Interviewer: The binder covers a mostly helical face of Mediator of RNA polymerase II transcription subunit 31, from Archosauria.

The target sequence is: METDDTGNRLRFQLELEFVQCLANPNYLNFLAQRGYFKDKAFVNYLKYLLYWKEPEYAKYLKYPQCLHMLELLQYEHFRKELVNAQCAKFIDEQQILHWQHYSRKRMRLQQALAEQQQQNNTSVK

The starting minibinder is: SLIRNIRALIAAVDSGASLRELIRMLLVVQGEYERAQERGEVSDEEMRLFNEAARKVIEAVKNQ

A model of the two together, with the target as the first chain:
Amino acid sequence: METDDTGNRLRFQLELEFVQCLANPNYLNFLAQRGYFKDKAFVNYLKYLLYWKEPEYAKYLKYPQCLHMLELLQYEHFRKELVNAQCAKFIDEQQILHWQHYSRKRMRLQQALAEQQQQNNTSVK
Amino acid sequence: SLIRNIRALIAAVDSGASLRELIRMLLVVQGEYERAQERGEVSDEEMRLFNEAARKVIEAVKNQ
């Protein structure tokens, strides 16, 4: 249904950018911290965005791996664990000085304790 | 490396790791994958394995 071709194109572009942001763990952390996953309207919006899985829409995705996260976000258990994981890191703030906030320091610590591990360290590229 | 971390995630799913651990690993791998993709450094093998790993995590979440 078209009410305005310009408005439809703008919505398409905004949704294209938003759904791809789900591939970014930092953006997921932002959403979790702001309580978006507890907002039923937002969860319903994530369900609406599942249409990006259709080939005619998926072909526009530069980061098609975002669809994996979109699918996972449909499950309440996953949303709760995602919130818990982000909240646990936030409460464990001194570890955050090294996990999310200080990712460079985490890589150096991992190097000092062991060889370049493939977990969170990508410096050996 | 990215491929080693993807394979570790697959192994964790196959061994029945907790969802909390799987989610933590998935977030790490996905961030690493996205950064590699920005640099044009994701191989076809890494892409295929990451999709497999993600599918396995999705199934684990569905089944508990």

What does that surface offer?

Designer: The target's Met69, Leu72, Phe78 and Leu82 form a hydrophobic patch, with Tyr63, Gln65, His68, Glu71, Tyr75 and Glu81 nearby. The binder lays its second and third helices across it. All the structures and binding outcomes here come from computational prediction, not measurement. Each variant is compared with the parent, the best design so far. Substitutions are always in the binder, and the residues they contact are the target's.

Interviewer: Take I58L. Ile58, in the third helix, rests against His68, Glu71 and Leu72.

Designer: It is expected to hurt. Leucine keeps Glu71 and Leu72 but trades His68 for Tyr75, the binder shifts, and its Arg55 loses a salt bridge to Glu71. The two side chains are the same size, so branching probably matters here.

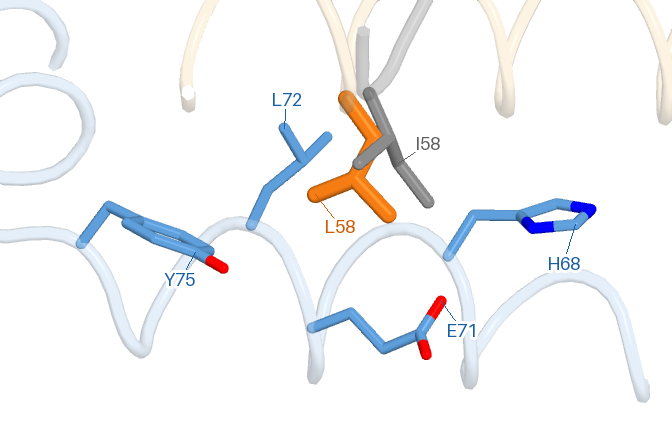
I58L beside His68, Glu71, Leu72 and Tyr75, with the old side chain gray, the new one orange and target residues blue. These views use one predicted model apiece and draw its polar contacts as dashes; some don't hold up in repeat predictions, and the text doesn't count them.

Interviewer: What about E41Y? Glu41 sits in a loop, with no steady target contact.

Designer: Predicted binding is about the same. Tyrosine finds no lasting partner either.

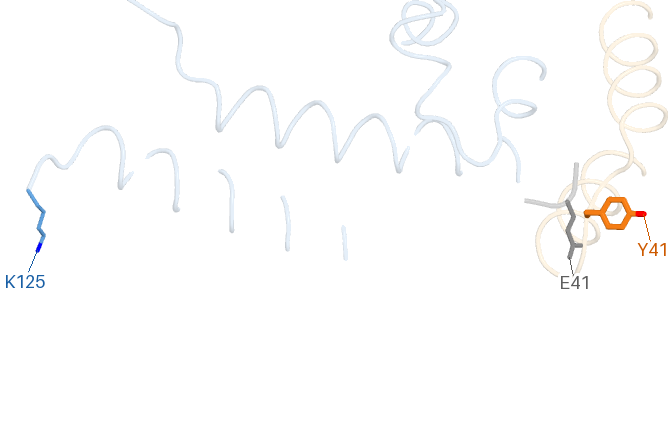
E41Y with the target's Lys125.

Interviewer: And E34A+F50P? Glu34, in the second helix, touches Asn24 and Tyr63, while Phe50, in the third, lies against Gln65 and His68.

Designer: The pair is predicted to destabilize the complex severely. Neither new residue holds a contact, and the binder moves, separating its Gln30 from Ala23 and its Arg55 from Glu71. Alanine has little reach and proline tends to disrupt helices, so either could be responsible.

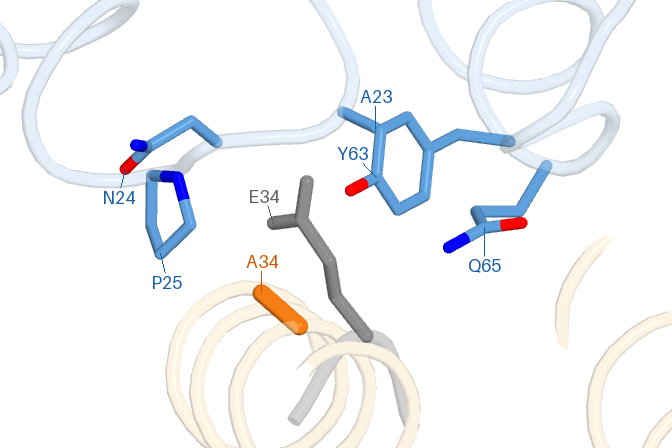
E34A with the target's Asn24, Tyr63 and Gln65.

Interviewer: How does I58W fare, replacing the isoleucine against His68, Glu71 and Leu72?

Designer: It is expected to hurt badly. The prediction cannot place the binder with confidence, so there are no new contacts to describe. Tryptophan may simply be too bulky for this spot.

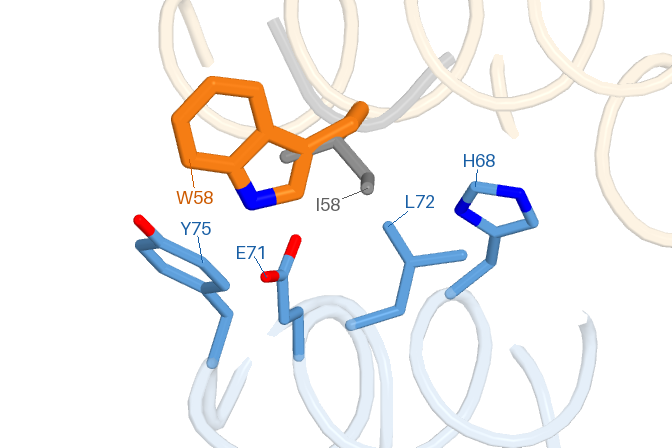
I58W with the target's His68, Glu71, Leu72 and Tyr75.

Interviewer: In the second helix, Arg20 forms a salt bridge with Glu81. What does R20W do?

Designer: It is predicted to destabilize the complex. The ring lies against Gln86 and Cys87 instead, which apparently does not make up for removing a positive charge beside the glutamate.

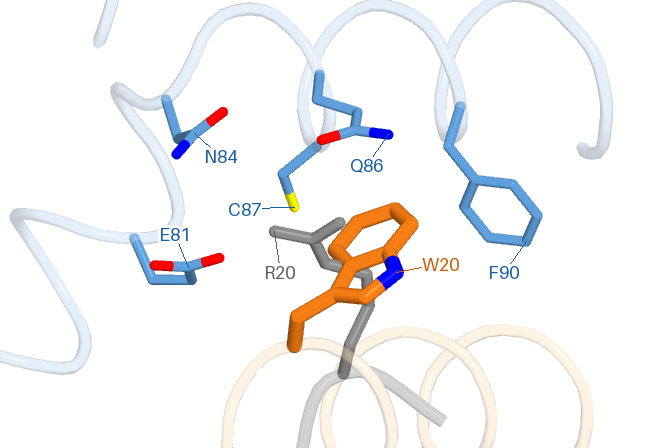
R20W with the target's Glu81, Gln86 and Cys87.

Interviewer: Consider I23L+Y33F, both in the second helix. Ile23 meets Phe78 and Glu81, and Tyr33 meets Gln65.

Designer: Together they are expected to hurt a great deal. Both new residues keep the same partners, so the contacts don't explain it. Altered branching or the missing hydroxyl could matter, but neither is tested alone.

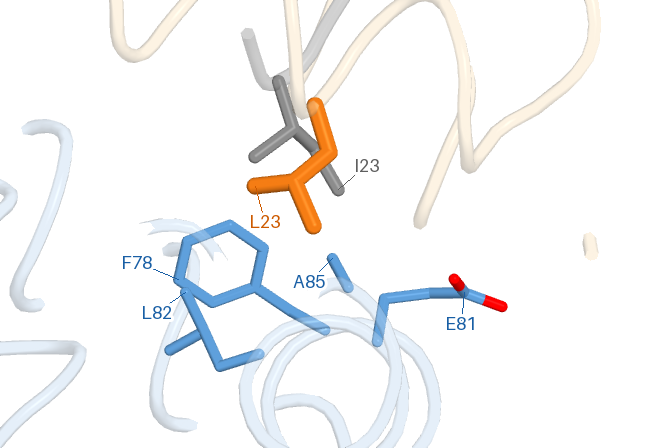
I23L with the target's Phe78, Glu81 and Leu82.

Interviewer: And E38D+E41P? Glu38, in the second helix, leans on Tyr63 and hydrogen-bonds to it, while Glu41 has no steady partner.

Designer: The predicted stability hardly changes. The shorter aspartate keeps the hydrogen bond without the packing, and proline stays clear of the target. The binder's Arg55 loses its salt bridge, which suggests that link is dispensable.

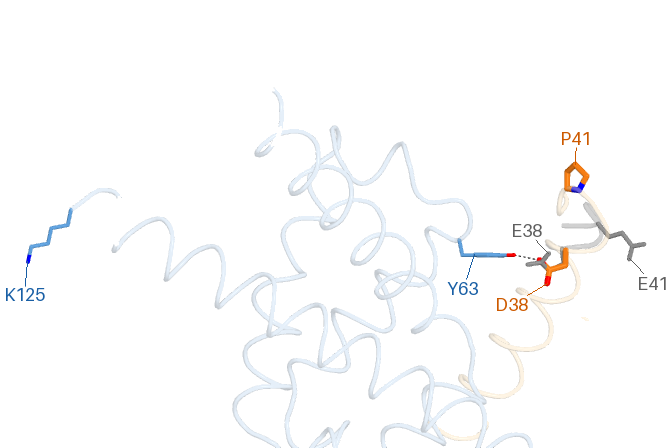
E38D+E41P with the target's Tyr63 and Lys125.

Interviewer: What happens with A54G? Ala54, in the third helix, presses on His68.

Designer: This is predicted to stabilize the complex, and it becomes the parent. Glycine only grazes His68, and the binder's Asn51 and Arg55 lose their polar links to His68 and Glu71. Meanwhile its Leu19 gains packing with Phe78, Arg20 with Glu81, and Ile23 with Leu82. Glycine usually costs helix stability, but removing the methyl group may let the binder settle onto the hydrophobic patch.

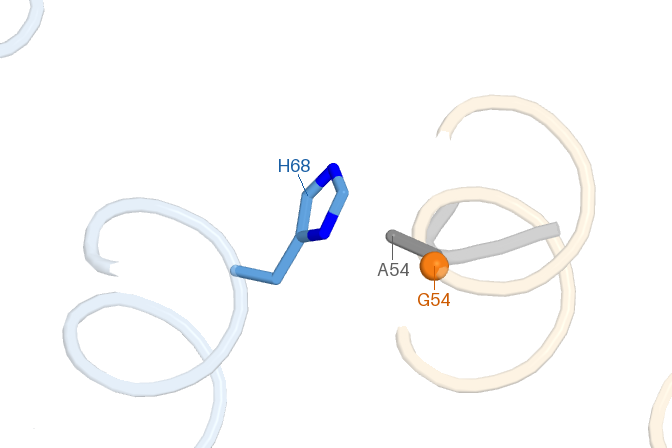
A54G with the target's His68.

Interviewer: In this parent, Leu27 of the second helix touches Pro25 and Leu82. What about L27W?

Designer: It is expected neither to help nor to hurt, so the parent stays. Tryptophan keeps Pro25 and exchanges Leu82 for Leu28, Met69 and Cys87. Elsewhere, the binder's Glu34 gains a hydrogen bond to His98, while its Gln37 loses one to the backbone of the target's Lys62. The gains and losses seem to cancel.

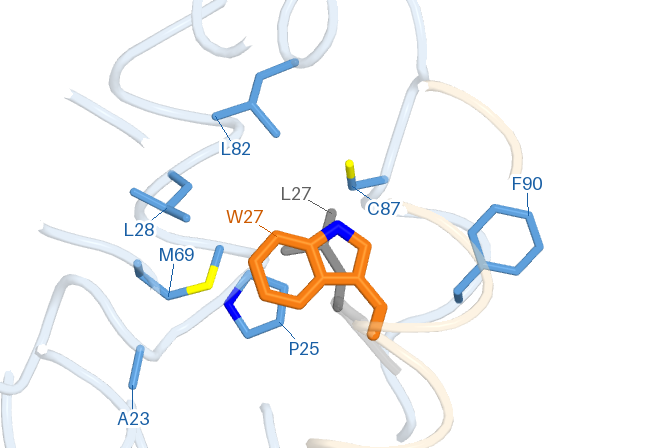
L27W with the target's Pro25, Leu28, Met69, Leu82 and Cys87.

Interviewer: Its neighbor Leu26 rests on Met69. How does L26H compare?

Designer: Predicted binding stays level. Histidine also rests on Met69, and the binder's Glu34 swaps packing on Tyr63 for a hydrogen bond to Gln65. The position appears to tolerate a more polar side chain.

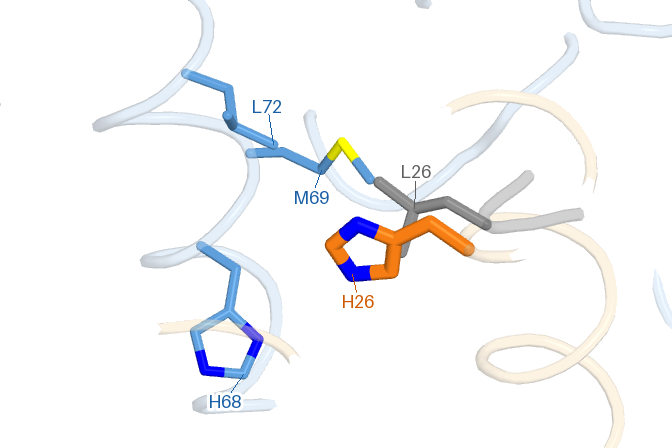
L26H with the target's His68, Met69 and Leu72.

Interviewer: Take E34Q+Q37W. Glu34 touches Asn24 and Tyr63. Gln37, a helical turn along, touches Tyr63 and hydrogen-bonds to Gln65 and the backbone of the target's Lys62.

Designer: No real change is expected. Tryptophan keeps the backbone bond and spreads over Tyr63, Pro64 and Gln65, while Gln34 now supplies a hydrogen bond to Gln65. The pair seems to redistribute much the same work.

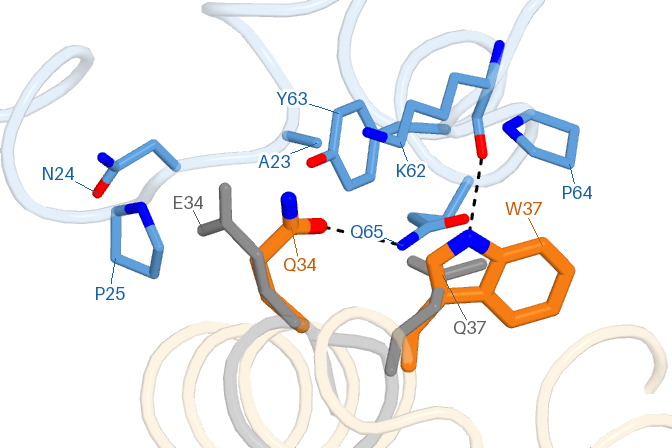
E34Q+Q37W with the target's Asn24, Lys62, Tyr63, Pro64 and Gln65.

Interviewer: And S1Y? Ser1, at the binder's amino terminus, has no steady target contact.

Designer: The substitution is expected to hurt. Tyrosine makes no lasting contact either. The binder's Glu34 slips off Tyr63, but that also happens with L26H at no predicted cost, so the contacts leave this unexplained.

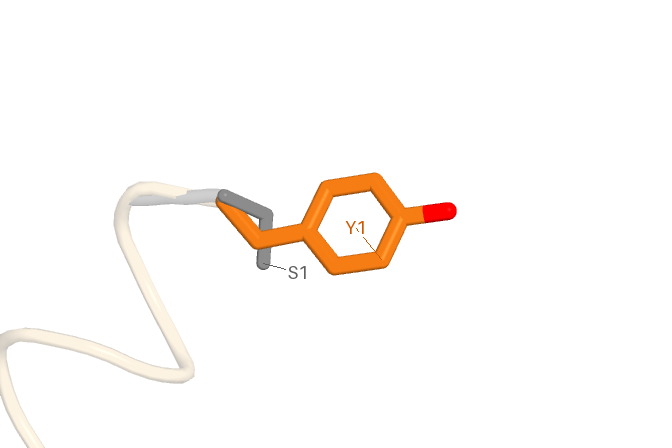
S1Y, with no target residue near enough to be drawn.

Interviewer: What of G54T+I58Y? Gly54 grazes His68, and Ile58 sits against His68, Glu71 and Leu72.

Designer: A large destabilization is predicted, with no reliable placement of the binder. Both substitutions add bulk to the same face of the third helix. Crowding would fit the I58W and A54G results, though the two effects cannot be separated here.

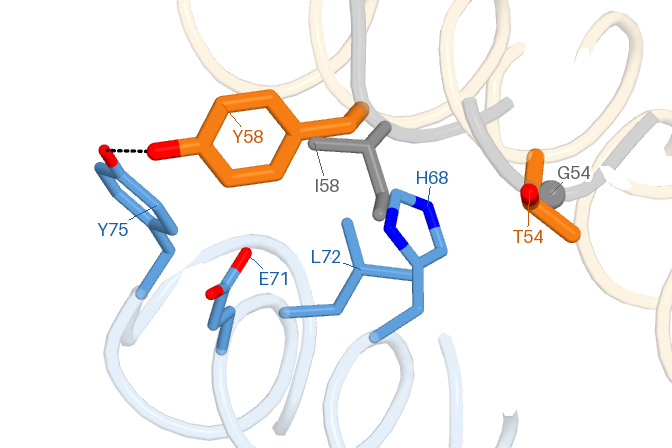
G54T+I58Y with the target's His68, Glu71, Leu72 and Tyr75.

Interviewer: How about L27I, replacing the leucine on Pro25 and Leu82?

Designer: It is predicted to leave stability much as it is. Isoleucine keeps both partners and adds Phe90. Given the tryptophan result, this site seems to accept hydrophobic side chains of varied shape.

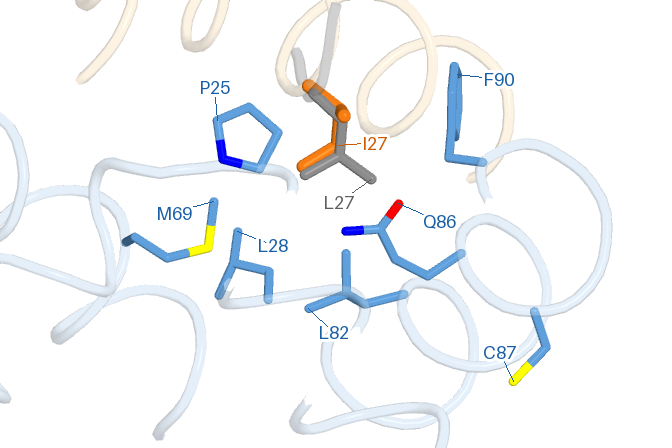
L27I with the target's Pro25, Leu82 and Phe90.

Interviewer: Arg24, in the second helix, has no steady partner. What does R24Q do?

Designer: Little difference is expected. Glutamine just brushes Ala88, so the position probably contributes little to the interface.

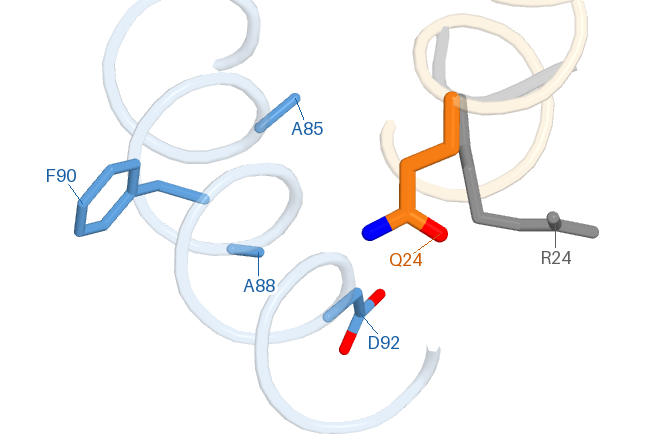
R24Q with the target's Ala85, Ala88, Phe90 and Asp92.

Interviewer: And S1R+L26M? Ser1 is off the interface, and Leu26 lies on Met69.

Designer: That combination is predicted to destabilize the complex. Arginine finds no partner, while methionine reaches Leu72 as well as Met69. The binder's Phe50 gains contact with His68, and its Gln37 loses the backbone bond to the target's Lys62. These contacts offer no clear cause, and since S1Y is also unfavorable, methionine cannot simply be blamed.

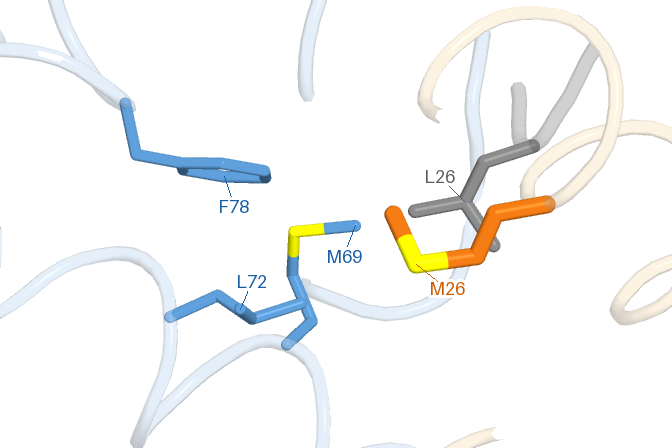
L26M with the target's Met69, Leu72 and Phe78.

Interviewer: Consider L27Q+E38Q. Leu27 touches Pro25 and Leu82, and Glu38 packs against Tyr63 and hydrogen-bonds to it.

Designer: They are expected to hurt. Gln27 gives up its hydrophobic contacts for a hydrogen bond to Gln86, while Gln38 still touches Tyr63 without bonding to it. Each removes something the neutral variants at these positions retain, so either loss may matter.

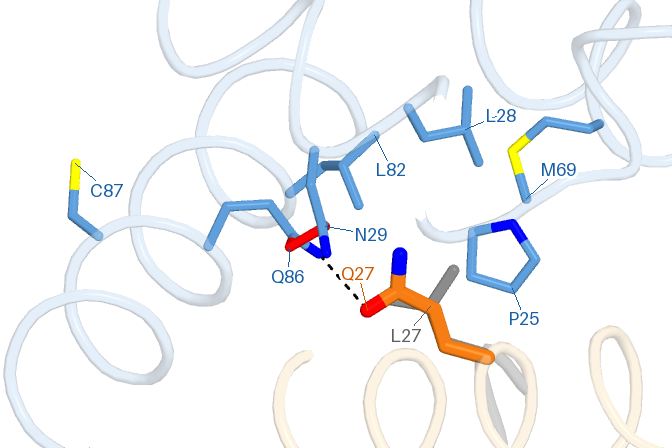
L27Q with the target's Pro25, Leu82 and Gln86.

Interviewer: What about Q30M+R55N? Gln30, in the second helix, touches Ala23 and hydrogen-bonds to the backbone of Leu22 and Ala23. Arg55, in the third, has no steady contact in this parent.

Designer: The pair is expected to help, and it is carried forward. Methionine lies against Ala23 and Met69, asparagine lightly touches His68, and the binder's Gln37 loses its bond to the backbone of the target's Lys62. A flexible nonpolar side chain plausibly suits Met69 well enough to offset the lost hydrogen bonds, but no variant isolates either substitution.

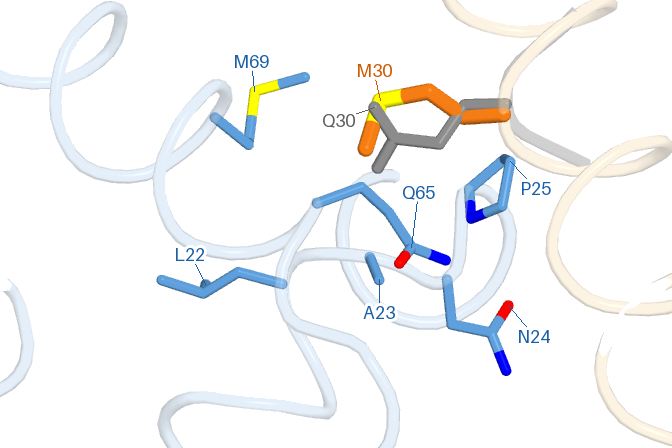
Q30M with the target's Leu22, Ala23 and Met69.

Interviewer: Which design is best overall?

Designer: The one carrying Q30M+A54G+R55N. It is predicted to form a far more stable complex than the starting design, with a confidently modelled interface.

Its sequence is: SLIRNIRALIAAVDSGASLRELIRMLLVVMGEYERAQERGEVSDEEMRLFNEAGNKVIEAVKNQ

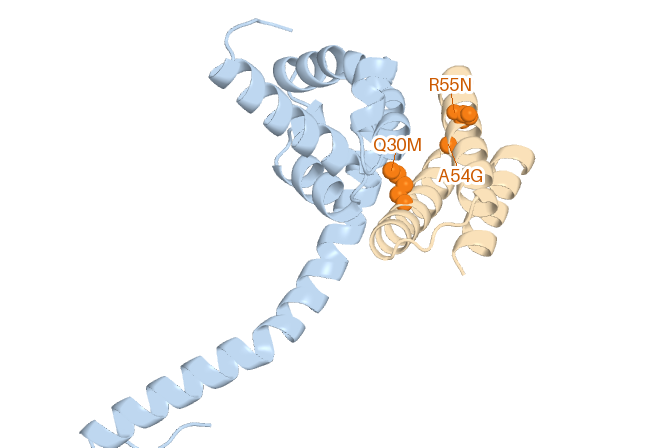
The final complex, with the target pale blue, the binder pale orange and side chains that differ from the start as orange spheres.

Interviewer: So what does this target want from a binder?

Designer: The predictions favor hydrophobic coverage of the central patch. The binder's Leu19, Ile23 and Leu27 cover Phe78 and Leu82 between them, Met30 meets Ala23 and Met69, and Val57, Ile58 and Val61 gather on Leu72. Position 27 accepts several hydrophobic shapes, whereas position 58 prefers isoleucine to every replacement tried. Position 54, facing His68, does better as glycine than alanine.

Around the edge, the predictions support arginine at position 20 near Glu81, and an acidic residue at 38 that can hydrogen-bond to Tyr63. The binder's Tyr33, Glu34, Gln37 and Phe50 complete the cover around Tyr63 and Gln65. The salt bridge to Glu71 appears unnecessary, and positions 24 and 41 tolerate the changes tried.

They argue against bulky rings at 58, tryptophan at 20 and large replacements for Ser1. Other changes are suspect only from paired substitutions: a polar residue at 27, a neutral one at 38, alanine at 34, proline at 50, and even the conservative-looking I23L+Y33F.